The chemical problem at this site on the MIP18 family-like domain-containing protein is that oily and charged groups sit close together. Prolines and aliphatic side chains lie among loops carrying acids and an arginine, and an antibody Fv has to cover the former without leaving the latter buried and unpartnered.

Target: MDKEALKEKIIAALRNVYDPEIPVNVYDLGFIYNIDISDEGKVHILMTLTVPGCPIYHIITRNVAETIKQIEGVKDVEVELTFEPRWSIDKITEEGKKKLRELGYNI

Starting Fv: VH: QVQLVQSGAEVKKPGASVKVSCKAFGYTFTTYVIHWVRQAPGQGLEWVGWIIPQNGDTKYAQKFQGRVTMTRDTSISTAYMELSRLRSDDTAVYYCARESYNLLGEGFDVWGQGTMVTVSS VL: DIQMTQSPSSVSASVGDRVTIACRASQDIYDYLNWYQQRPGKAPQLLIYAADRLHSGVPSRFSGSGSGTDFTLTINSLQPEDFATYYCQQTETESPTFGGGTKLEIK

This is the structural model for those sequences.
């Protein structure tokens, strides 16, 4: 109903979906390119990953979909994977960079 | 310590099958893809296929389609590769390797020690 | 499948030398190219990922460059432990393929 309030809940939920290897969430890693919400409560997530050839993306995209589907007001979820534009380090949020530095990464 | 430990060397006759195991230690087995790569004596690396341990999905190189089966047992963190209808040119070291999905360290970052499979009459 | 061609197939060099090894892809793979080092009798080890990123613990004398179809591995100030075979690998697709390898022999 209130799309802005629902979008905020979706972003908060995405901050609880973690990379399988690094304890940083998919939102702060810059993997979420777009969140679109229909009037009916259908959610479309446009997202990316770092390597198109790694089949682990099947698991990550399902976790995103399942997490968002549990939010009140969400009727359906579609997760679309794209590599246009390609992901780059510039897409990591400031909070994501801070967390990676705490883990010992030179970013 | 993260490691992959493979089963021991095998000697087989042409027409037989071999099943190589790869046991994972020190990480959550179901969150990484396992690849199999072989290397004939004096030759380069040849990709055989992958398995996603979480759900059992597989993909095989076309050369091995119909002769290779990859499975896993998540209760013991172990992946398997079975190659059937063996012939002499299947003689190779067979490696398992985990694929890191890490924005700062992608690639086959952990390899098993290799399993020598010798096919001879 | 994407074909990967390495050159030269072997090279001899002295300790302290700079060595370059080439890898060419049959089609654009952007920067989805890894390098592996294999010492005699050992499993391969990841050296470089994403064309130019050093894997954790790899000495800074190793570097990678290139994008698209042409890639180079460079070893500055060659050391005795660098005697090995080097393989490139594309990860653009879910069916990764390796180059034929370059054997580095120390004079």
């Amino acid at each position: 109903m209130d799309k802005e309030a629902l979008k905020e809940k979706i972003i908060a939920a995405l901050r609880n979906v973690y990379d399988p290897e690094i304890p940083v969430n998919v939102y702060d890693l810059g993997f979420i390119y777009n969140i679109d919400i229909s009037d009916e409560g259908k959610v479309h997530i446009l997202m990316t990953l770092t390597v198109p050839g790694c089949p682990i993306y099947h698991i990550i995209t399902r976790n995103v979909a399942e997490t968002i589907k549990q939010i009140e007001g969400v009727k359906d979820v579609e997760v679309e994977l794209t590599f246009e534009p390609r992901w780059s380090i510039d897409k990591i949020t400031e909070e994501g960079k801070k967390k990676l530095r705490e883990l010992g990464y030179n970013i | 310590q993260v490691q992959l430990v493979q089963s021991g060397a095998e000697v087989k006759k042409p027409g037989a099958s071999v099943k190589v195991s790869c046991k994972a230690f020190g990480y959550t087995f179901t969150t990484y893809v396992i690849h199999w790569v072989r290397q004939a004596p004096g030759q380069g690396l040849e990709w055989v296929g992958w398995i996603i341990p979480q759900n059992g999905d597989t993909k095989y190189a076309q050369k091995f389609q119909g002769r290779v089966t990859m499975t896993r047992d998540t209760s013991i963190s172990t992946a398997y590769m079975e190659l059937s209808r063996l012939r002499s040119d299947d003689t190779a070291v067979y490696y398992c390797a985990r694929e890191s999905y890490n924005l700062l360290g992608e690639g086959f970052d952990v390899w098993g020690q290799g399993t020598m499979v010798t096919v001879s009459s | 499948d994407i074909q990967m061609t390495q050159s030269p197939s072997s090279v001899s060099a002295s300790v302290g030398d700079r060595v370059t090894i080439a890898c060419r892809a049959s089609q654009d793979i952007y920067d989805y190219l890894n390098w592996y080092q294999q010492r005699p009798g050992k499993a391969p080890q990841l050296l470089i990922y994403a064309a130019d990123r050093l894997h954790s613990g790899v000495p800074s004398r190793f570097s990678g460059s290139g994008s698209g179809t042409d890639f180079t591995l460079t070893i500055n100030s060659l050391q005795p432990e660098d005697f090995a075979t080097y393989y490139c690998q594309q990860t653009e697709t879910e069916s990764p393929t390796f180059g034929g390898g370059t054997k580095l022999e120390i004079k």

All structures and effects on binding here come from computation, not experiment. Numbering runs sequentially along each chain. Binder residues are labelled heavy or light, and the rest belong to the target. Each design is compared with the parent sequence, meaning the best one so far.

The first change is heavy W50I, in CDR-H2, where the tryptophan rests on target P55. It seems from the prediction that this variant binds far less strongly than the parent sequence. No reliable pose emerges, so it is only an inference that isoleucine is too small to replace the ring against the proline.

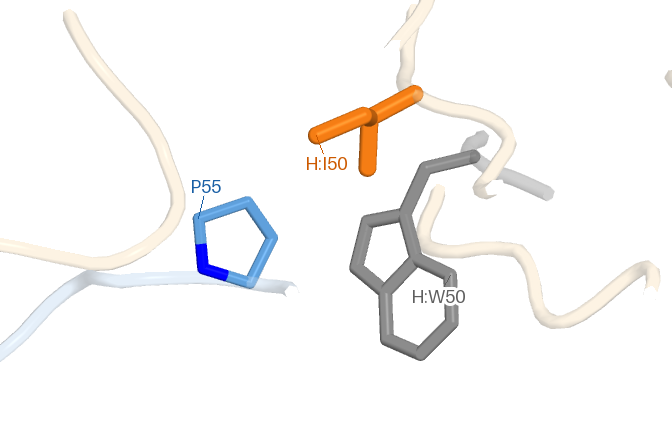
Heavy W50I beside target P55, with the old side chain gray, the new one orange and the target blue. Here and below, any dashes link polar atoms that lie close in one sampled model; the description keeps to bonds found in a majority of the models.

Heavy T31I changes a CDR-H1 threonine lying against target P20. It is likely an improvement in computed binding, and it joins the parent sequence. Isoleucine still touches P20 and may suit its nonpolar ring better. Other contacts shift too: heavy Y101 gains I22 and V51, while heavy S100 loses its hydrogen bond to E21.

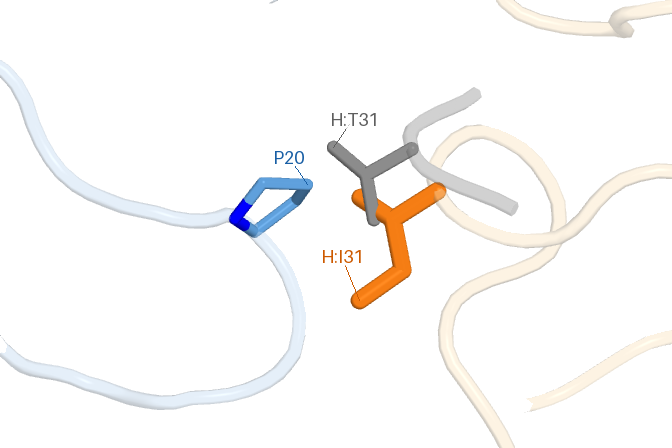
Heavy T31I beside target P20.

Heavy E106I replaces a CDR-H3 glutamate that touches target V51. Under this change, predicted affinity hardly moves, and the glutamate stays. Isoleucine keeps V51 and adds C54, but heavy E99 loses C54 and heavy Y101 loses V51, so the packing may simply be redistributed.

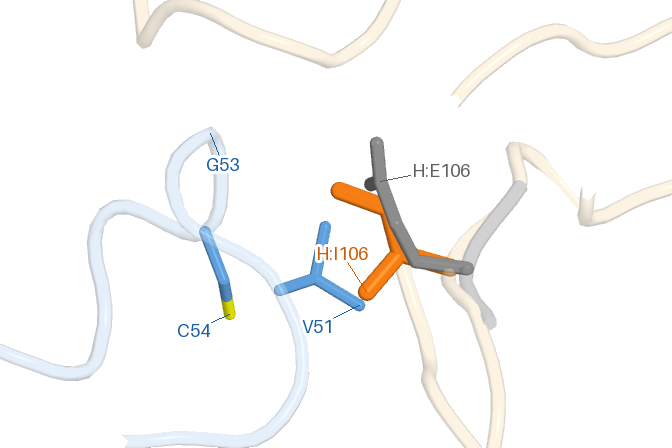
Heavy E106I with target V51, G53 and C54.

Heavy Y101W alters a busy CDR-H3 position. The tyrosine hydrogen-bonds to target D19, makes a backbone hydrogen bond with E21, and nestles against I22, V51, C54 and I56. Introduce tryptophan and what you get is a large decline in predicted binding. It lies against P20, I56 and I59 with neither hydrogen bond, suggesting that the larger ring cannot sit where tyrosine does.

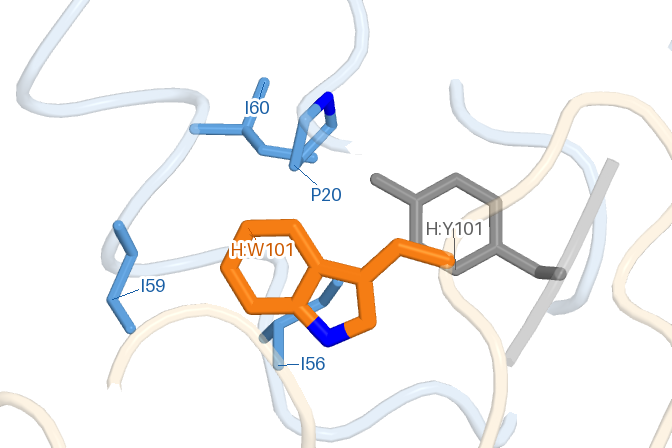
Heavy Y101W with target P20, I56, I59 and I60, the old binder laid onto the new pose.

Light E94D shortens a CDR-L3 glutamate that hydrogen-bonds to target Y57 and H58. With this change on the binder, modelled binding is down against the parent sequence. Aspartate touches only G53. It has the same charge but one methylene fewer, so the likely problem is reach.

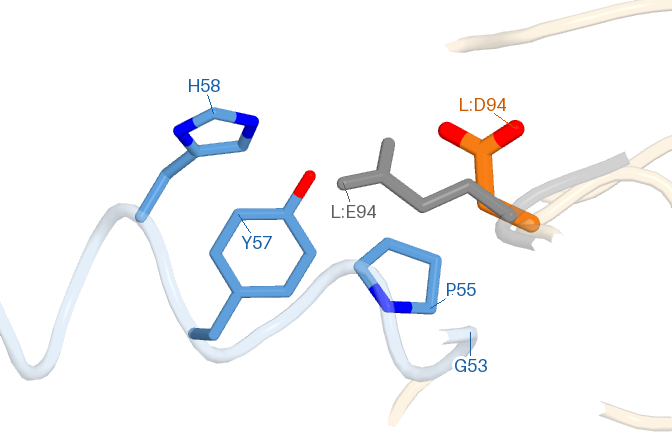
Light E94D with target G53, P55, Y57 and H58.

Heavy N102V replaces a CDR-H3 asparagine that only grazes target I22 and T50. This variant seems, in the model, to bind less strongly than the parent sequence. Valine meets E21, but heavy Y101 loses V51 and heavy L103 loses I22. A beta-branched residue here may disturb how the loop presents its neighbours.

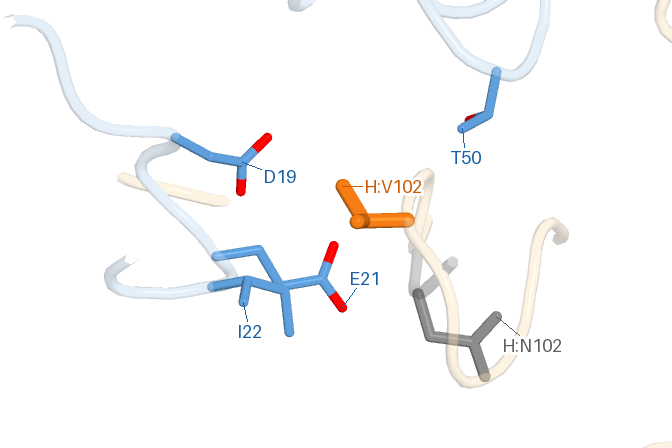
Heavy N102V with target D19, E21, I22 and T50.

Heavy W50Y puts a different aromatic in place of the tryptophan on target P55. It is likely a setback for predicted binding. Tyrosine still meets P55, although heavy Y101 loses I22. Taken with the isoleucine result, this suggests that the proline is best covered by a broad aromatic face.

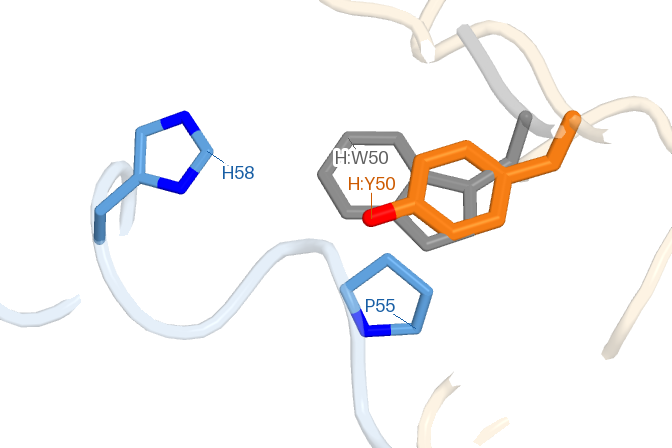
Heavy W50Y with target P55 and H58.

Light Y30T removes a CDR-L1 ring that leans on target R86. Under this change, computed affinity moves downward. Threonine finds no lasting contact with the target, and heavy Y101 loses its hydrogen bond to D19. Either loss could contribute, and new hydrogen bonds to E21 elsewhere apparently do not compensate.

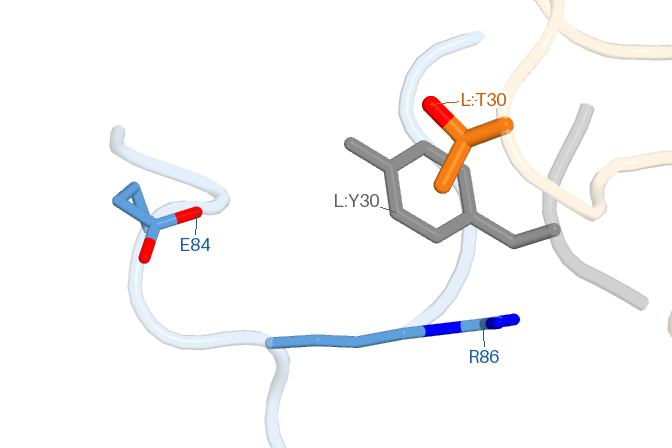
Light Y30T with target E84 and R86.

Heavy Y101F takes the hydroxyl off the tyrosine that hydrogen-bonds to target D19. Introduce it and the model gives a decline in binding. Phenylalanine retains V51, C54 and I56 and makes backbone hydrogen bonds with E21 and T50, but no longer engages D19. That points to the polar tip as a useful part of the side chain.

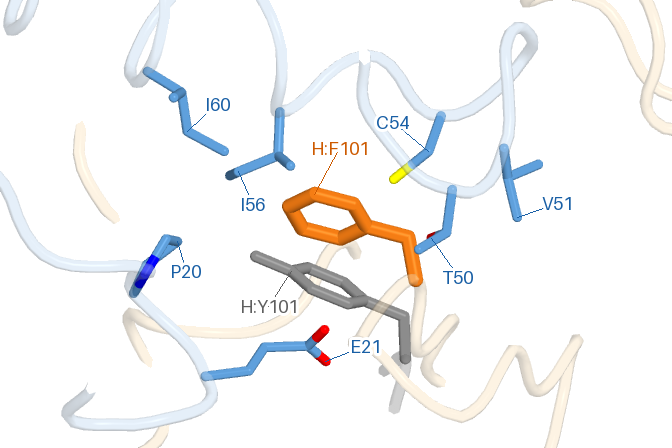
Heavy Y101F with target E21, T50, V51, C54 and I56.

Heavy Y101R swaps the same tyrosine, with its D19 hydrogen bond and nonpolar contacts, for a flexible cation. Predicted binding is up, and the change joins heavy T31I in the parent sequence. Arginine forms a salt bridge with target D19, keeps the backbone hydrogen bond with E21, and lies along V51 and C54. It probably preserves enough packing while giving the acid a charged partner.

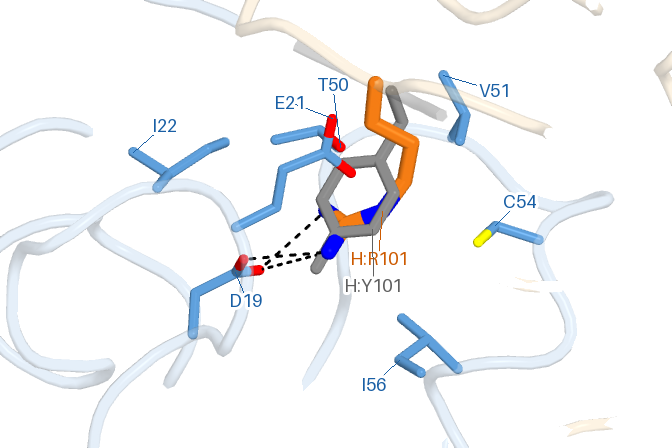
Heavy Y101R with target D19, E21, V51 and C54.

Heavy Q54Y enlarges a CDR-H2 glutamine resting on target I59. It seems that this variant has weaker predicted binding than the parent sequence. Tyrosine still touches I59, but heavy I52 loses both H58 and I59, so the ring may be crowding its neighbour off the helix.

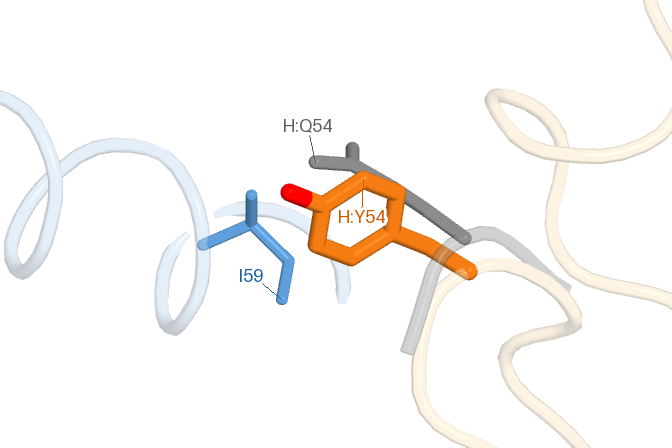
Heavy Q54Y beside target I59.

Heavy V33I adds a carbon to a CDR-H1 valine that sits against target P55. By the computation it is likely a wash, and valine stays. Isoleucine touches I56 as well as P55, so there appears to be room for it, but little reward for the extra contact.

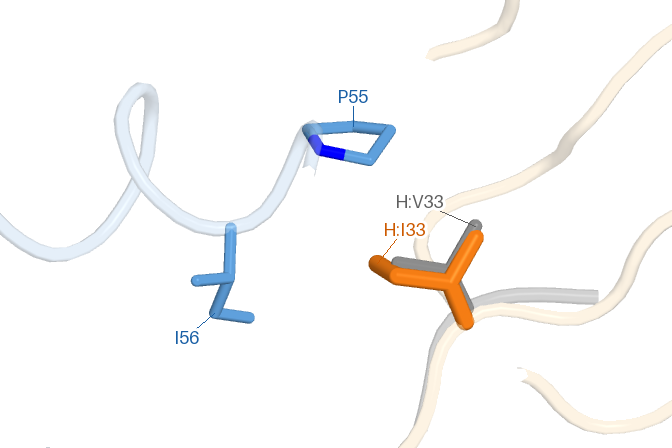
Heavy V33I with target P55 and I56.

Heavy R101L puts a nonpolar side chain in place of the arginine paired with target D19. Under this change, modelled affinity moves sharply downward. Leucine keeps the backbone hydrogen bond with E21 and touches P20, C54, I56 and Y57, but the salt bridge is gone. As with phenylalanine and tryptophan, packing apparently cannot make up for leaving D19.

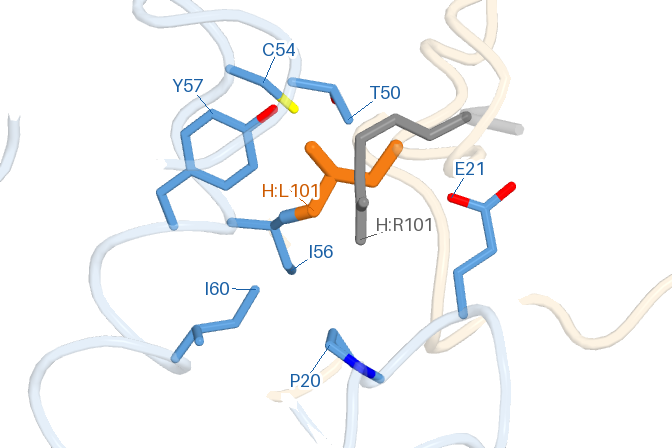
Heavy R101L with target P20, E21, C54, I56 and Y57.

Light Y32D replaces a CDR-L1 tyrosine spread over target V51, P52 and R86. Introduce aspartate and you get no real shift in predicted binding, so tyrosine stays. The acid forms a salt bridge with R86, which may roughly repay the lost packing.

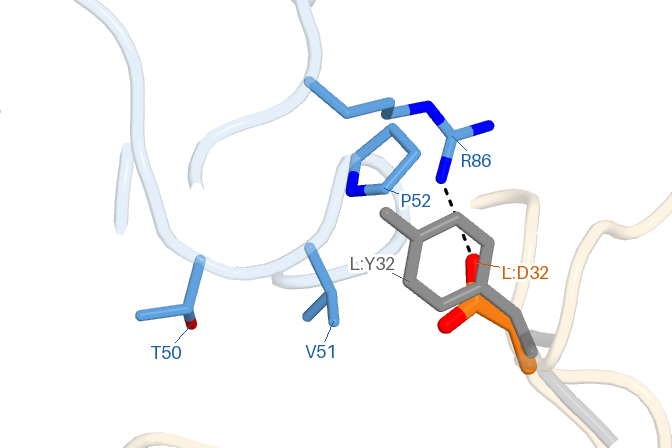
Light Y32D with target V51, P52 and R86.

Light Y32M exchanges that same ring on V51, P52 and R86 for a flexible thioether. Computed binding is flat against the parent sequence, which is kept. Methionine only brushes those residues and has no salt bridge to offer, so the ring's packing may be worth little in the first place.

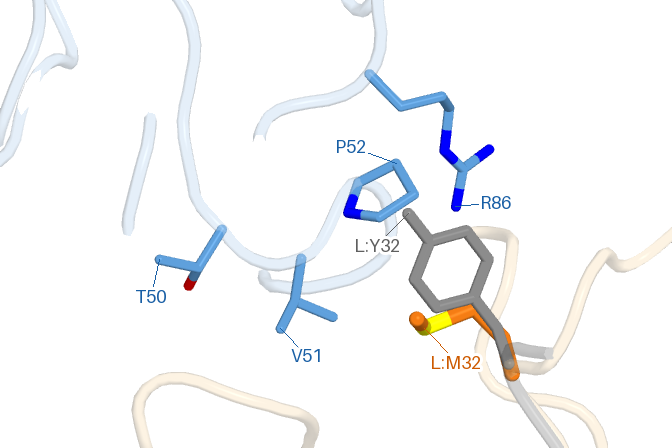
Light Y32M with target V51, P52 and R86.

Light Y30R puts a positive charge where tyrosine meets target R86. The variant seems to bind less strongly than the parent sequence in the prediction. Arginine finds a salt bridge with E84, but the packing on R86 disappears, as does the salt bridge between light E92 and R86. Since threonine also gives up that packing, the ring probably matters here.

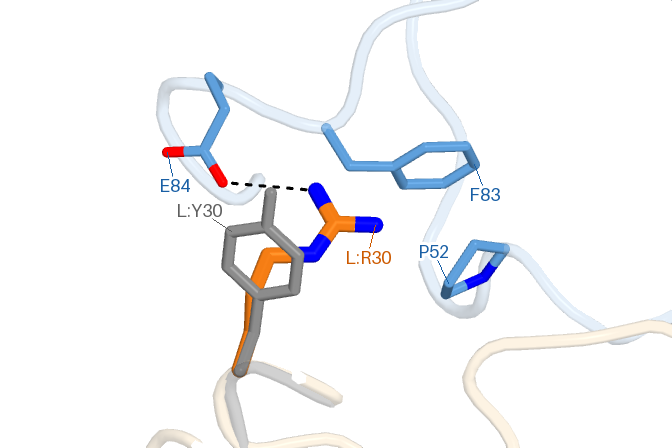
Light Y30R with target P52, F83 and E84, the old binder laid onto the new pose.

Light E94F replaces the glutamate that, in the current parent sequence, touches target G53 and hydrogen-bonds to Y57. It is likely a setback for modelled binding. Phenylalanine spreads across G53, C54, P55 and Y57 but, like aspartate, lacks the hydrogen bond. That bond appears to be worth more than the wider coverage.

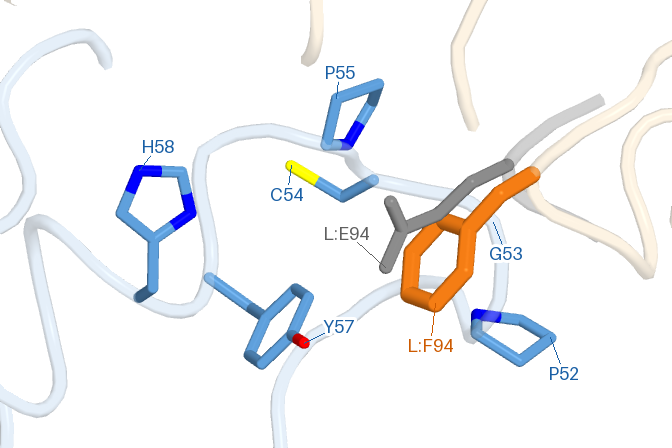
Light E94F with target G53, C54, P55 and Y57.

The best design overall carries heavy T31I and heavy Y101R. It is predicted to bind far better than the starting Fv, with a confidently modelled interface.

Final Fv: VH: QVQLVQSGAEVKKPGASVKVSCKAFGYTFTIYVIHWVRQAPGQGLEWVGWIIPQNGDTKYAQKFQGRVTMTRDTSISTAYMELSRLRSDDTAVYYCARESRNLLGEGFDVWGQGTMVTVSS VL: DIQMTQSPSSVSASVGDRVTIACRASQDIYDYLNWYQQRPGKAPQLLIYAADRLHSGVPSRFSGSGSGTDFTLTINSLQPEDFATYYCQQTETESPTFGGGTKLEIK

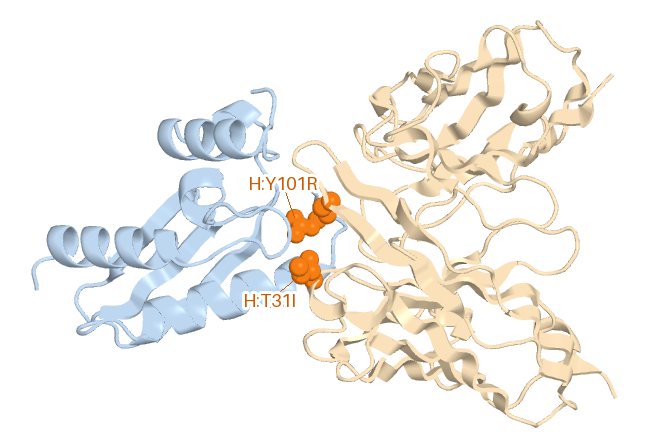
The whole final complex, with the target pale blue, the binder pale orange, and heavy I31 and heavy R101 as orange spheres.

What the predictions favor most clearly is a side chain at heavy 101 that gives target D19 a polar partner while lying along V51 and C54. Arginine does best, followed by tyrosine. They also favor tryptophan at heavy 50 over P55, isoleucine at heavy 31 by P20 and E21, tyrosine at light 30 against R86, and glutamate at light 94, long enough to hydrogen-bond to Y57. Heavy L103 sits among I22, W87, I92, L100 and Y105, and light E92 pairs with R86, though no design tests either position.

Heavy 33, heavy 106 and light 32 tolerate the changes tried without a predicted gain. The things to avoid are shrinking the ring over P55, trading the polar contacts at D19 or Y57 for nonpolar bulk, and changes such as heavy N102V or heavy Q54Y, which touch the target but appear to cost their neighbours contacts.